The target is dCTP deaminase.

Target sequence: MTVLSQHDIQRSISKGNLGAVRNGKKLAVEPASMDLHIGDELKIPSATGTVVVDEEETYPDYYERSIEYSLKPGDFALAHTEEMVTIPPDMVGVLHGRSSVGRLGLFIHNAGFIDPGFRGQITLELFNASNHPIQLKEGMRACQLAIHELKTMPDSAYSDENGNKYSDQTGATPSRLYEDFQ

Starting minibinder sequence: MMTELERIQQETRENAEMIRGIIRQNLRDGVITPEQFEAQIAYVDRMNAEQLAGFAEGFELAGIQ

Predicted starting complex, target first:
């Protein structure tokens, strides 16, 4: 199996089988990949005591701010992609970062991989490792999505509540790790 | 020369190393404490490992290199 060509990606988008929508408009496709952009909000965890991974009540609350809120040195925040991403059940997405953002000392993390059948906005984890405040802009490029056909089509796709924590999400989605202990 | 997986993983490791370099400089400059330094490096190391594993999983599911 190979990375889909721009023509194959465009054909899948035109049929509604594969897509990303930004502000109600379909995303421009580049060969083998497409850019994803940062949305309009940050979620900032409240300062609390120790997070105990199997105790839900110890998890932080999240404070919503505009994406233009200045992230201070050492700040952690959640953001989301502007795009609603739809991955067909016979494909997988691979996310990779952009070096120009890292040069500012901003560490943007994602899972690297998007399950077949996923539908939603991608959550981005931000860490300002620099010694200066960083102010982001809505719609700046955050990462790239490459699309690959699966070797074997799965019997079930990532799109429901059967163990899939983050399907059909909008906005940034905080961790639900405590569910793994229940 | 390099596979696509090797290319993406290398870029990801290089980005993490760039961030580690910034954190090391912040320690040398007294901007962060040794405790903050250790926590920040551990965070970057863990996140980098998770992302590299995610790439490998996605490529394995796709049957590609």
């Amino acid at each position: 199996m190979t990375v889909l060509s721009q023509h194959d990606i465009q054909r899948s988008i035109s049929k509604g089988n594969l897509g990303a929508v930004r502000n109600g408009k379909k995303l421009a496709v580049e060969p083998a990949s497409m850019d994803l952009h940062i949305g309009d909000e940050l979620k900032i965890p409240s300062a609390t005591g120790t997070v105990v991974v199997d105790e839900e009540e110890t998890y932080p609350d999240y404070y919503e701010r505009s994406i233009e809120y200045s992230l201070k040195p050492g700040d952690f925040a959640l953001a989301h992609t502007e795009e609603m991403v739809t991955i067909p059940p016979d494909m997988v997405g691979v996310l990779h970062g952009r070096s120009s953002v890292g040069r500012l000392g901003l560490f943007i993390h994602n899972a690297g991989f998007i399950d077949p059948g996923f539908r939603g906005q991608i959550t981005l984890e931000l860490f300002n490792a620099s010694n200066h405040p960083i102010q982001l802009k809505e719609g700046m490029r955050a990462c790239q999505l490459a699309i690959h056909e699966l070797k074997t089509m799965p019997d079930s796709a990532y799109s429901d509540e059967n163990g899939n924590k983050y399907s059909d999400q909008t906005g940034a989605t905080p961790s639900r790790l405590y569910e793994d202990f229940q | 020369m390099m596979t696509e997986l090797e290319r993406i993983q290398q870029e990801t490791r290089e980005n993490a190393e760039m961030i580690r370099g910034i954190i090391r400089q912040n320690l040398r400059d007294g901007v962060i404490t040794p405790e903050q330094f250790e926590a920040q490096i551990a965070y970057v190391d863990r996140m980098n490992a998770e992302q590299l594993a995610g790439f490998a999983e996605g490529f394995e599911l796709a049957g590609i290199q």

Nothing here is measured experimentally; all structures and effects on binding are computational predictions.

## Step 1: E57Y

The first replacement, E57Y, alters the binder's second helix, where Glu57 lies against target Phe113. The variant ranks level with the starting design, which remains the baseline. Tyr57 meets the same phenylalanine, and binder Leu61 gains a contact with target Leu150, but pairing the aromatic rings brings no evident advantage.

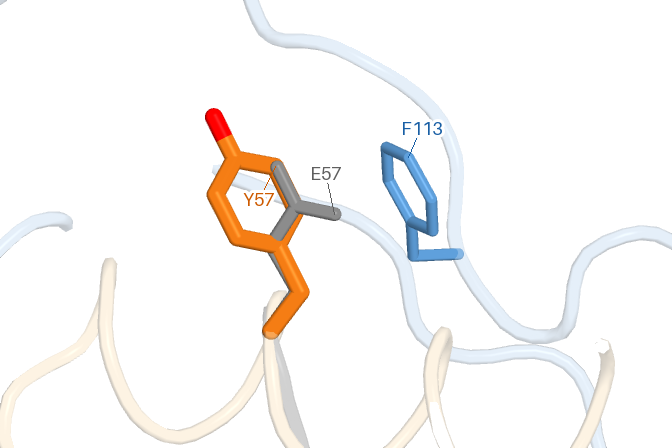
E57Y beside target Phe113, with the old side chain in gray, the new one in orange and the target in blue. Dashes in these pictures mark polar contacts in a single prediction; a bond that most other predictions lack is treated as absent in the text.

## Step 2: M47H

M47H replaces binder Met47, which rests on target Phe107 and His109 and forms a backbone hydrogen bond with the latter. The design ranks lower and is set aside. Its placement on the target is too uncertain for contacts to be assigned. A rigid imidazole ring may fit this site less well than a flexible, unbranched chain.

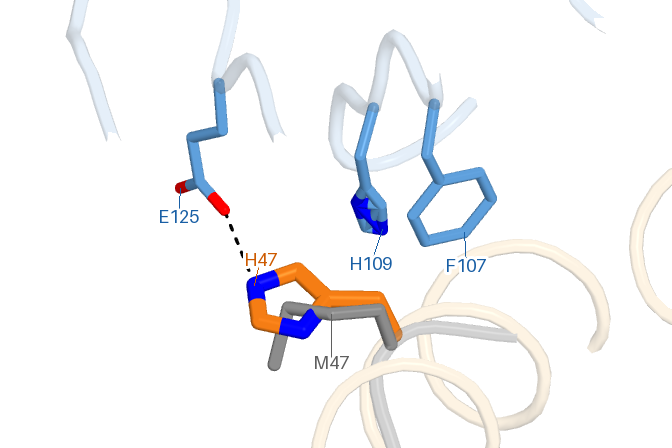
M47H with target Phe107, His109 and Glu125.

## Step 3: V44Y

Binder Val44, a turn earlier in the second helix, touches target Phe107 and Phe127. With V44Y, the design is far inferior by the score, and the baseline stands. No reliable model of the complex emerges, but tyrosine is plausibly too large for the space beside these two rings.

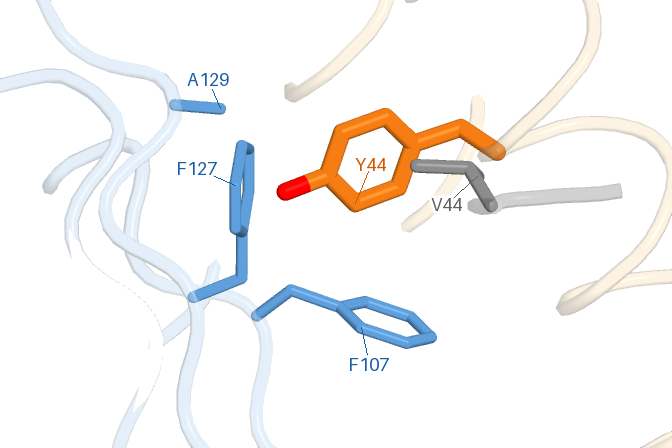
V44Y near target Phe107, Phe127 and Ala129.

## Step 4: V44M and F59M

V44M alters the same binder valine beside target Phe107 and Phe127, while F59M replaces a ring lying on target Val94. The pair ranks far lower and is discarded. The bound arrangement is again uncertain. Crowding at position 44 would agree with the tyrosine result, although the loss of binder Phe59 could also contribute.

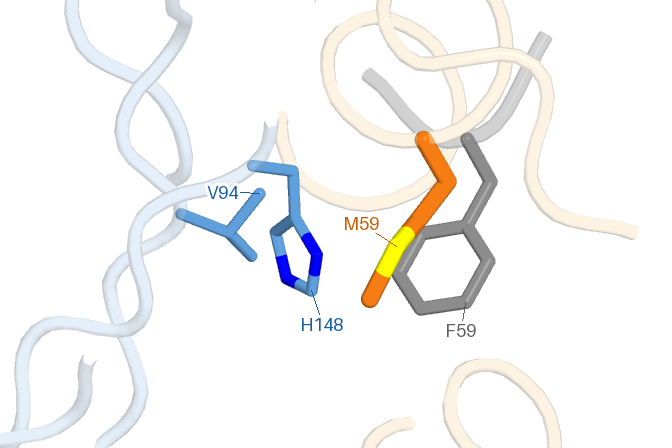
F59M with target Val94 and His148.

## Step 5: Q51M and E57Y

Q51M replaces binder Gln51, which contacts target His109 and hydrogen-bonds to Asn110. It is accompanied by E57Y, at the glutamate next to target Phe113. This design ranks far higher and becomes the baseline.

Met51 gives up the hydrogen bond and lies against target Phe107 and His109, while Tyr57 stays on Phe113. Target His109 gains a hydrogen bond from binder Glu50 and loses its backbone bond with binder Met47, and binder Ile64 leaves target Met1. Because E57Y alone is neutral, Q51M probably supplies the gain, perhaps because a nonpolar chain covers the aromatic surface better than an amide does.

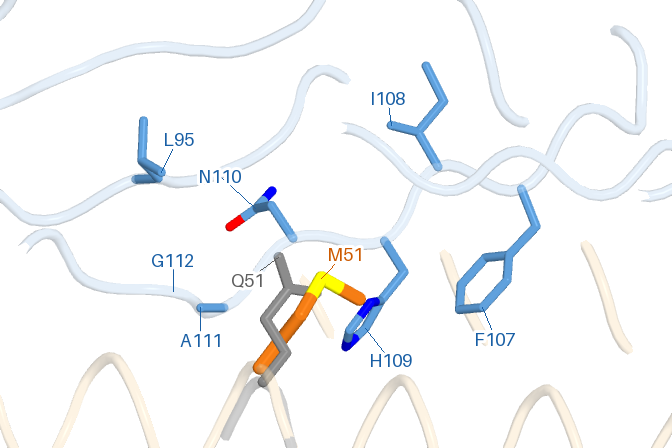
Q51M among target residues including Phe107, His109 and Asn110.

## Step 6: I8T and M51E

I8T changes Ile8, in the binder's first helix against target His96, and M51E changes the methionine on target Phe107 and His109. The result is far inferior by the score, so neither is kept. Thr8 still touches His96, whereas Glu51 hydrogen-bonds to His109 but loses Phe107. Partly burying a charge may cost more than the bond returns, though both replacements remove nonpolar surface and their effects cannot be separated.

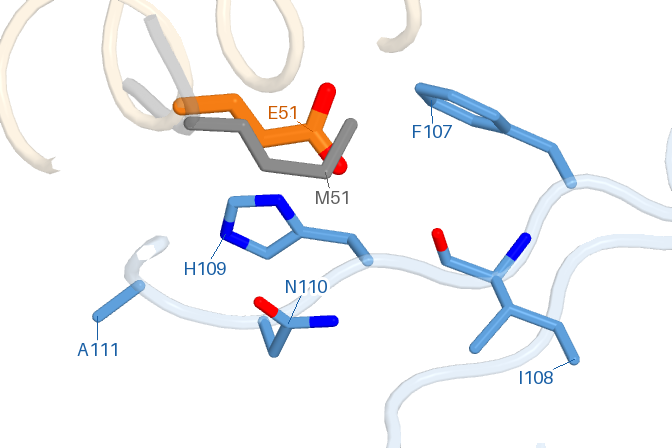
M51E beside target residues Phe107 to Ala111.

## Step 7: I64V

In the binder's terminal loop, I64V shortens Ile64, which in this baseline touches target Thr2 and His148. The ranking is essentially unchanged, and isoleucine stays. Val64 keeps both partners, and binder Phe59 now also reaches His148. The extra carbon of isoleucine appears dispensable.

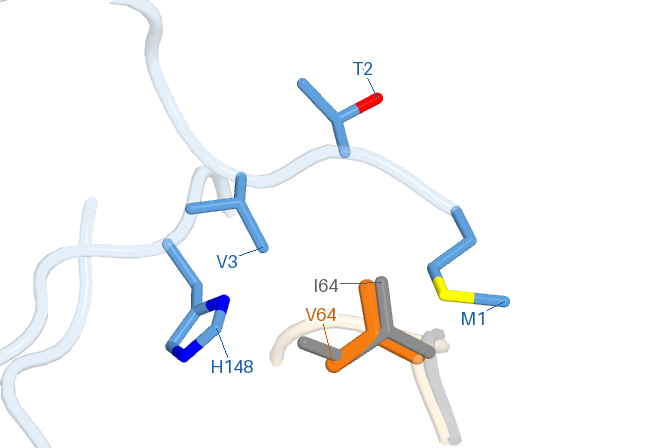
I64V with target Met1, Thr2, Val3 and His148.

## Step 8: G54A

G54A adds a methyl group to Gly54, where the binder's second helix only grazes target Ala111, Gly112 and Phe113. The variant ranks lower and is not adopted. Ala54 presses on target Gly112 and binder Leu61 reaches target Phe113, but binder Glu50 loses its hydrogen bond to target His109. Glycine may let the helix approach this target loop more comfortably.

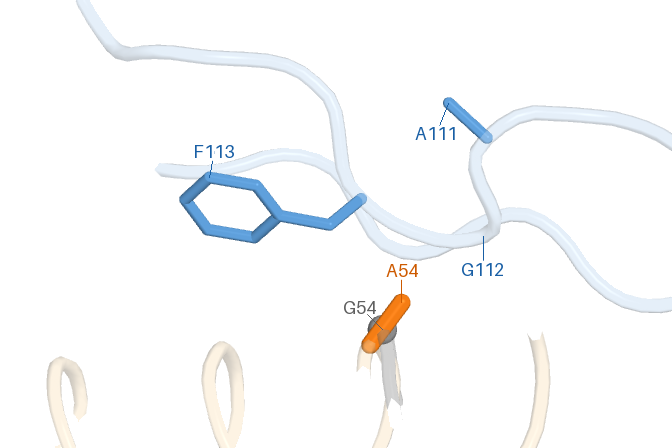
G54A opposite target Ala111, Gly112 and Phe113.

## Step 9: A62V

Near the end of the second helix, A62V enlarges binder Ala62, a neighbor of target His148. By the score the design is far inferior, and alanine is retained. Val62 touches target Val92, Glu149 and Leu150 as well as His148, and binder Leu61 gains target Phe113. These added contacts do not explain the decline; a β-branched residue may crowd the site or destabilize the helix.

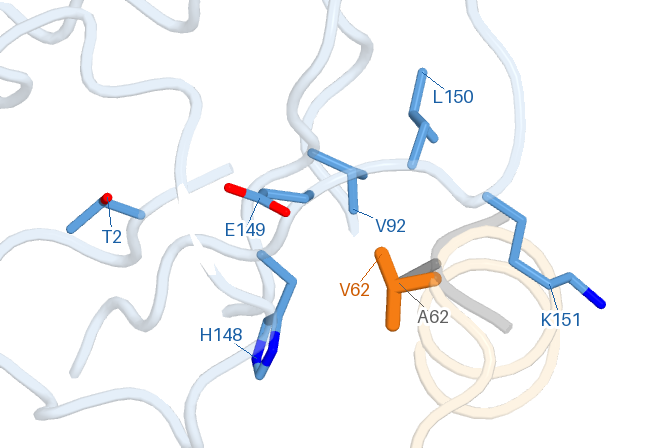
A62V among target residues including Val92, His148, Glu149 and Leu150.

## Step 10: F55I

Binder Phe55, in the second helix, spans target Val94, Leu95, His96 and Gly112. The replacement F55I is superior by the score and enters the baseline. Ile55 retains only Val94 and Gly112, while binder Met51 gains target Asn110 and binder Glu50 loses its hydrogen bond to target His109. A smaller hydrophobic group may let the helix settle more favorably, and the Glu50 bond is apparently not essential.

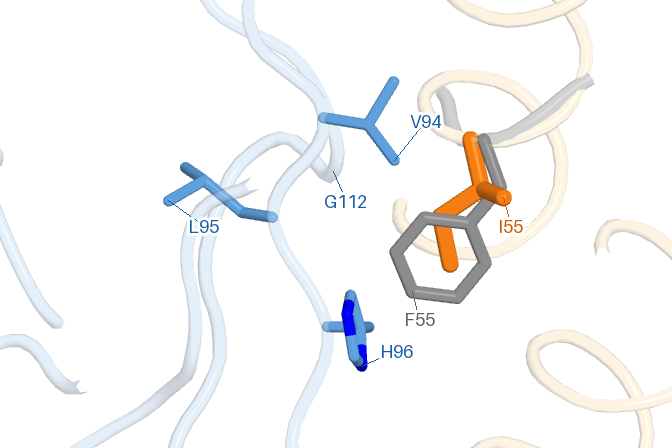
F55I with target Val94, Leu95, His96 and Gly112.

## Step 11: I19L and Q40L

I19L alters binder Ile19, which reaches from the first helix to target Gly102, Gly105, Leu106 and Phe107. Q40L alters binder Gln40, which meets target Phe127 from the second. Together they rank far lower and are dropped.

Leu19 keeps only Gly105 and Phe107, and Leu40 remains on Phe127. The Glu50 hydrogen bond returns, but binder Tyr43 loses target Phe76, and binder Val44 loses both its phenylalanine partners. This suggests disturbed packing across the aromatic patch, for which either replacement could be responsible.

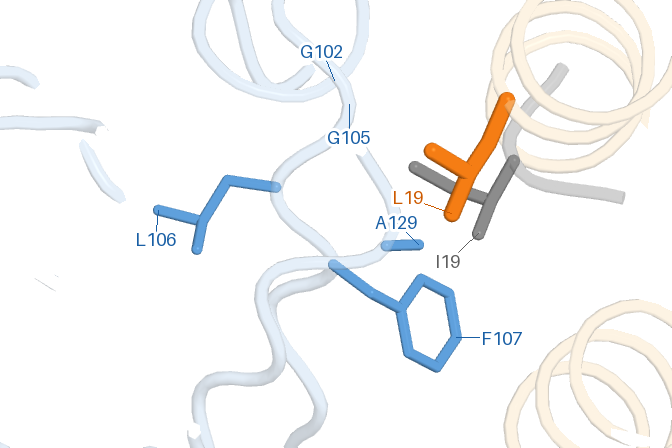
I19L near target Gly102, Gly105, Leu106, Phe107 and Ala129.

## Step 12: V44A

V44A trims the binder valine that contacts target Phe107 and Phe127. The design ranks far below the baseline, which keeps Val44. Ala44 still touches Phe107 but falls short of Phe127. Taken with the tyrosine and methionine variants, this implies a narrow size preference, with valine spanning both rings without crowding them.

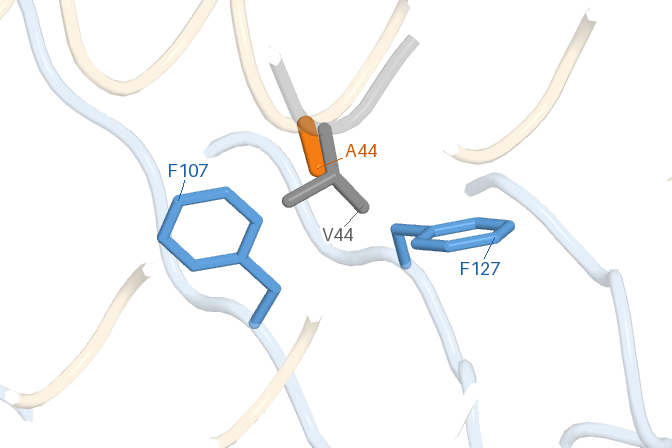
V44A beside target Phe107 and Phe127.

## Step 13: I64L

I64L moves the branch point of binder Ile64, now in contact with target His148 alone. The variant is comparable by the score, leaving the baseline as it is. Leu64 makes the same contact. As with valine, the loop seems indifferent to the exact aliphatic shape.

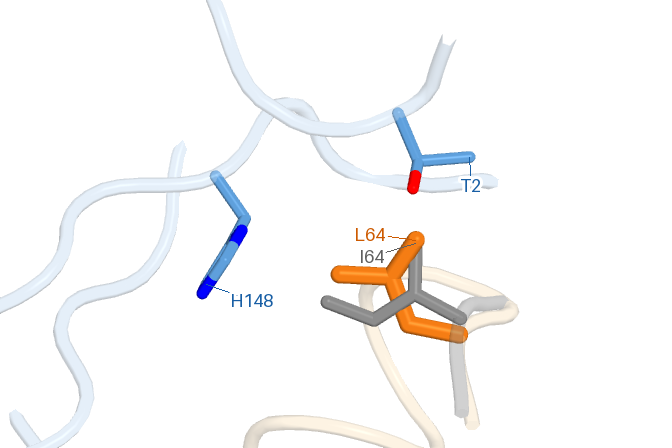
I64L with target Thr2 and His148.

## Step 14: I8Q

I8Q puts an amide in place of binder Ile8, which leans on target His96. It ranks lower and is not carried forward. Gln8 preserves that contact, while the distant binder Leu61 loses target Leu150. A nonpolar side chain may cover the histidine ring better, a reading also compatible with the earlier threonine variant.

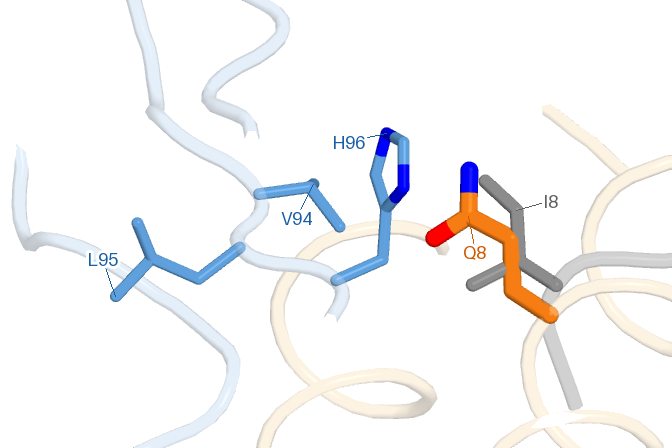
I8Q near target Val94, Leu95 and His96.

## Step 15: G63Q

Binder Gly63, in the terminal loop, makes only glancing contact with target Lys151. G63Q proves inferior by the score, so glycine remains. Gln63 lies against Lys151, and binder Phe59 gains target His148. The contacts offer no clear explanation, though the loop may need the backbone freedom of glycine.

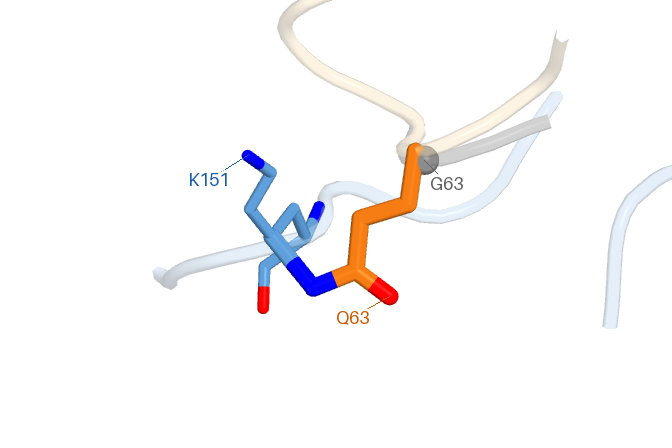
G63Q beside target Lys151.

## Step 16: I23V and V44A

Two binder side chains are shortened together: I23V, in the first helix against target Ala129, and V44A, against target Phe107 and Phe127. The combination ranks far lower and is rejected. Val23 scarcely reaches Ala129, Ala44 again misses Phe127, and binder Leu61 loses target Val92, although the Glu50 hydrogen bond reappears. V44A alone causes a large decline, so the effect of I23V is unresolved.

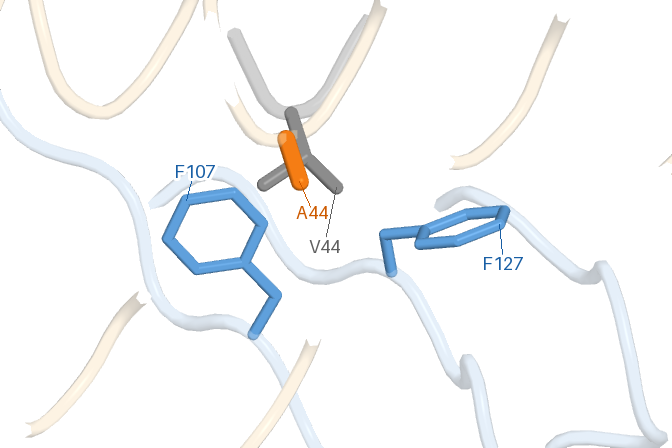
V44A with target Phe107 and Phe127.

## Step 17: Y43F and G54A

Y43F removes the hydroxyl from binder Tyr43, which sits among target Phe76, Phe107 and Phe127. G54A again replaces the glycine skimming target Ala111 to Phe113. The pair is far inferior by the score, and the baseline holds. Phe43 keeps the same aromatic partners, and Ala54 meets Gly112. G54A alone costs less on an earlier baseline, which hints that the hydroxyl matters without establishing it.

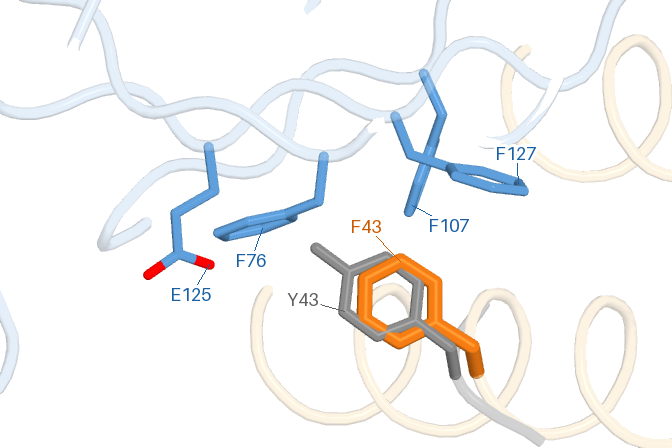
Y43F among target Phe76, Phe107, Glu125 and Phe127.

## Step 18: I22F and M47E

I22F enlarges binder Ile22, a first-helix residue that only brushes target Gly102, Arg103, Gly105, Ala129 and Ser130. M47E introduces a charge at binder Met47, on target Phe107 and His109. The design ranks higher, and both replacements join the baseline.

Phe22 rests against target Arg103, Leu104, Gly105, Ala129 and Ser130. Glu47 keeps the partners of methionine but lies near the like charge of target Glu125, and binder Met51 loses target Phe107. The new ring may fill an underused space well enough to offset some repulsion, but neither replacement is tested alone, so the gain belongs to the pair.

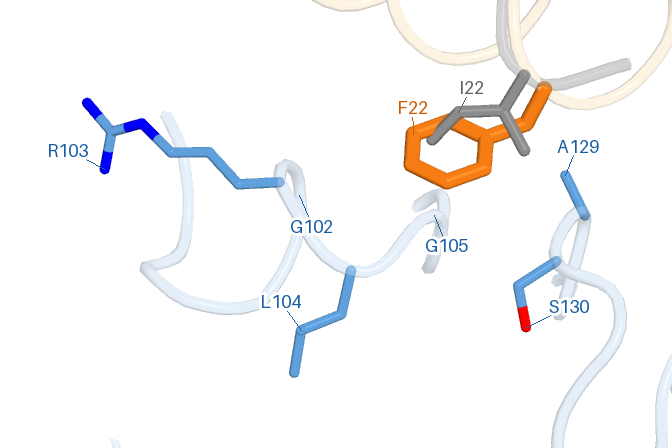
I22F with target Gly102 to Gly105, Ala129 and Ser130.

## The resulting design and the target's preferences

The best design overall carries I22F, M47E, Q51M, F55I and E57Y. It ranks far higher than the starting design, and its interface is predicted with confidence.

Final sequence: MMTELERIQQETRENAEMIRGFIRQNLRDGVITPEQFEAQIAYVDRENAEMLAGIAYGFELAGIQ

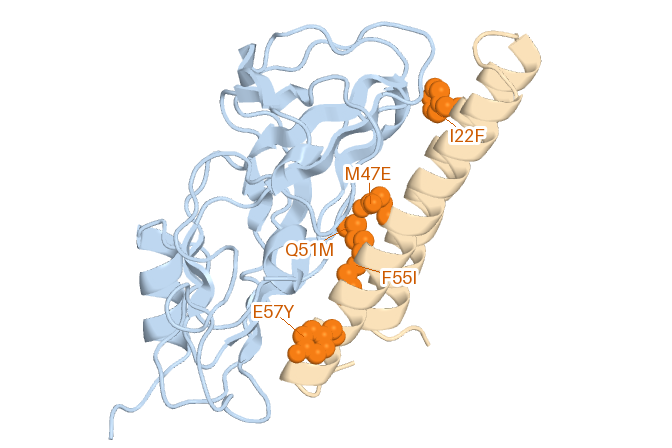
The final complex, with the target in pale blue, the binder in pale orange and side chains that differ from the start as orange spheres.

The predictions favor closely fitted, largely nonpolar coverage of the target's aromatic patch, formed by Phe76, Phe107 and Phe127, and of nearby His109. The binder's second helix provides this through valine at 44, where both larger and smaller residues fare poorly, and tyrosine at 43, which in the final model also hydrogen-bonds to His109. Binder Gln40 borders the patch. Methionine appears preferable to a polar residue at 51, while position 47 accommodates flexible methionine, or glutamate alongside Phe22, more readily than histidine.

On the binder's first helix, the favored design covers the target's Gly102 to Phe107 segment and Ala129 loop with Met18, Ile19, Phe22 and Ile23, and binder Asn26 hydrogen-bonds to the Ala129 backbone. Nonpolar isoleucine is preferred at binder position 8, against target His96.

Toward the binder's C terminus, the predictions favor isoleucine over phenylalanine at 55, where it joins Phe59 on target Val94, and small residues at Gly54, Ala62 and Gly63. Binder Leu61 pairs its backbone with that of target Lys151, while positions 57 and 64 tolerate the alternatives tried. The changes to avoid are added bulk at the small residues, resizing of Val44, and polar groups at 8 and probably 51. Extra contacts or hydrogen bonds do not by themselves improve predicted binding to this surface.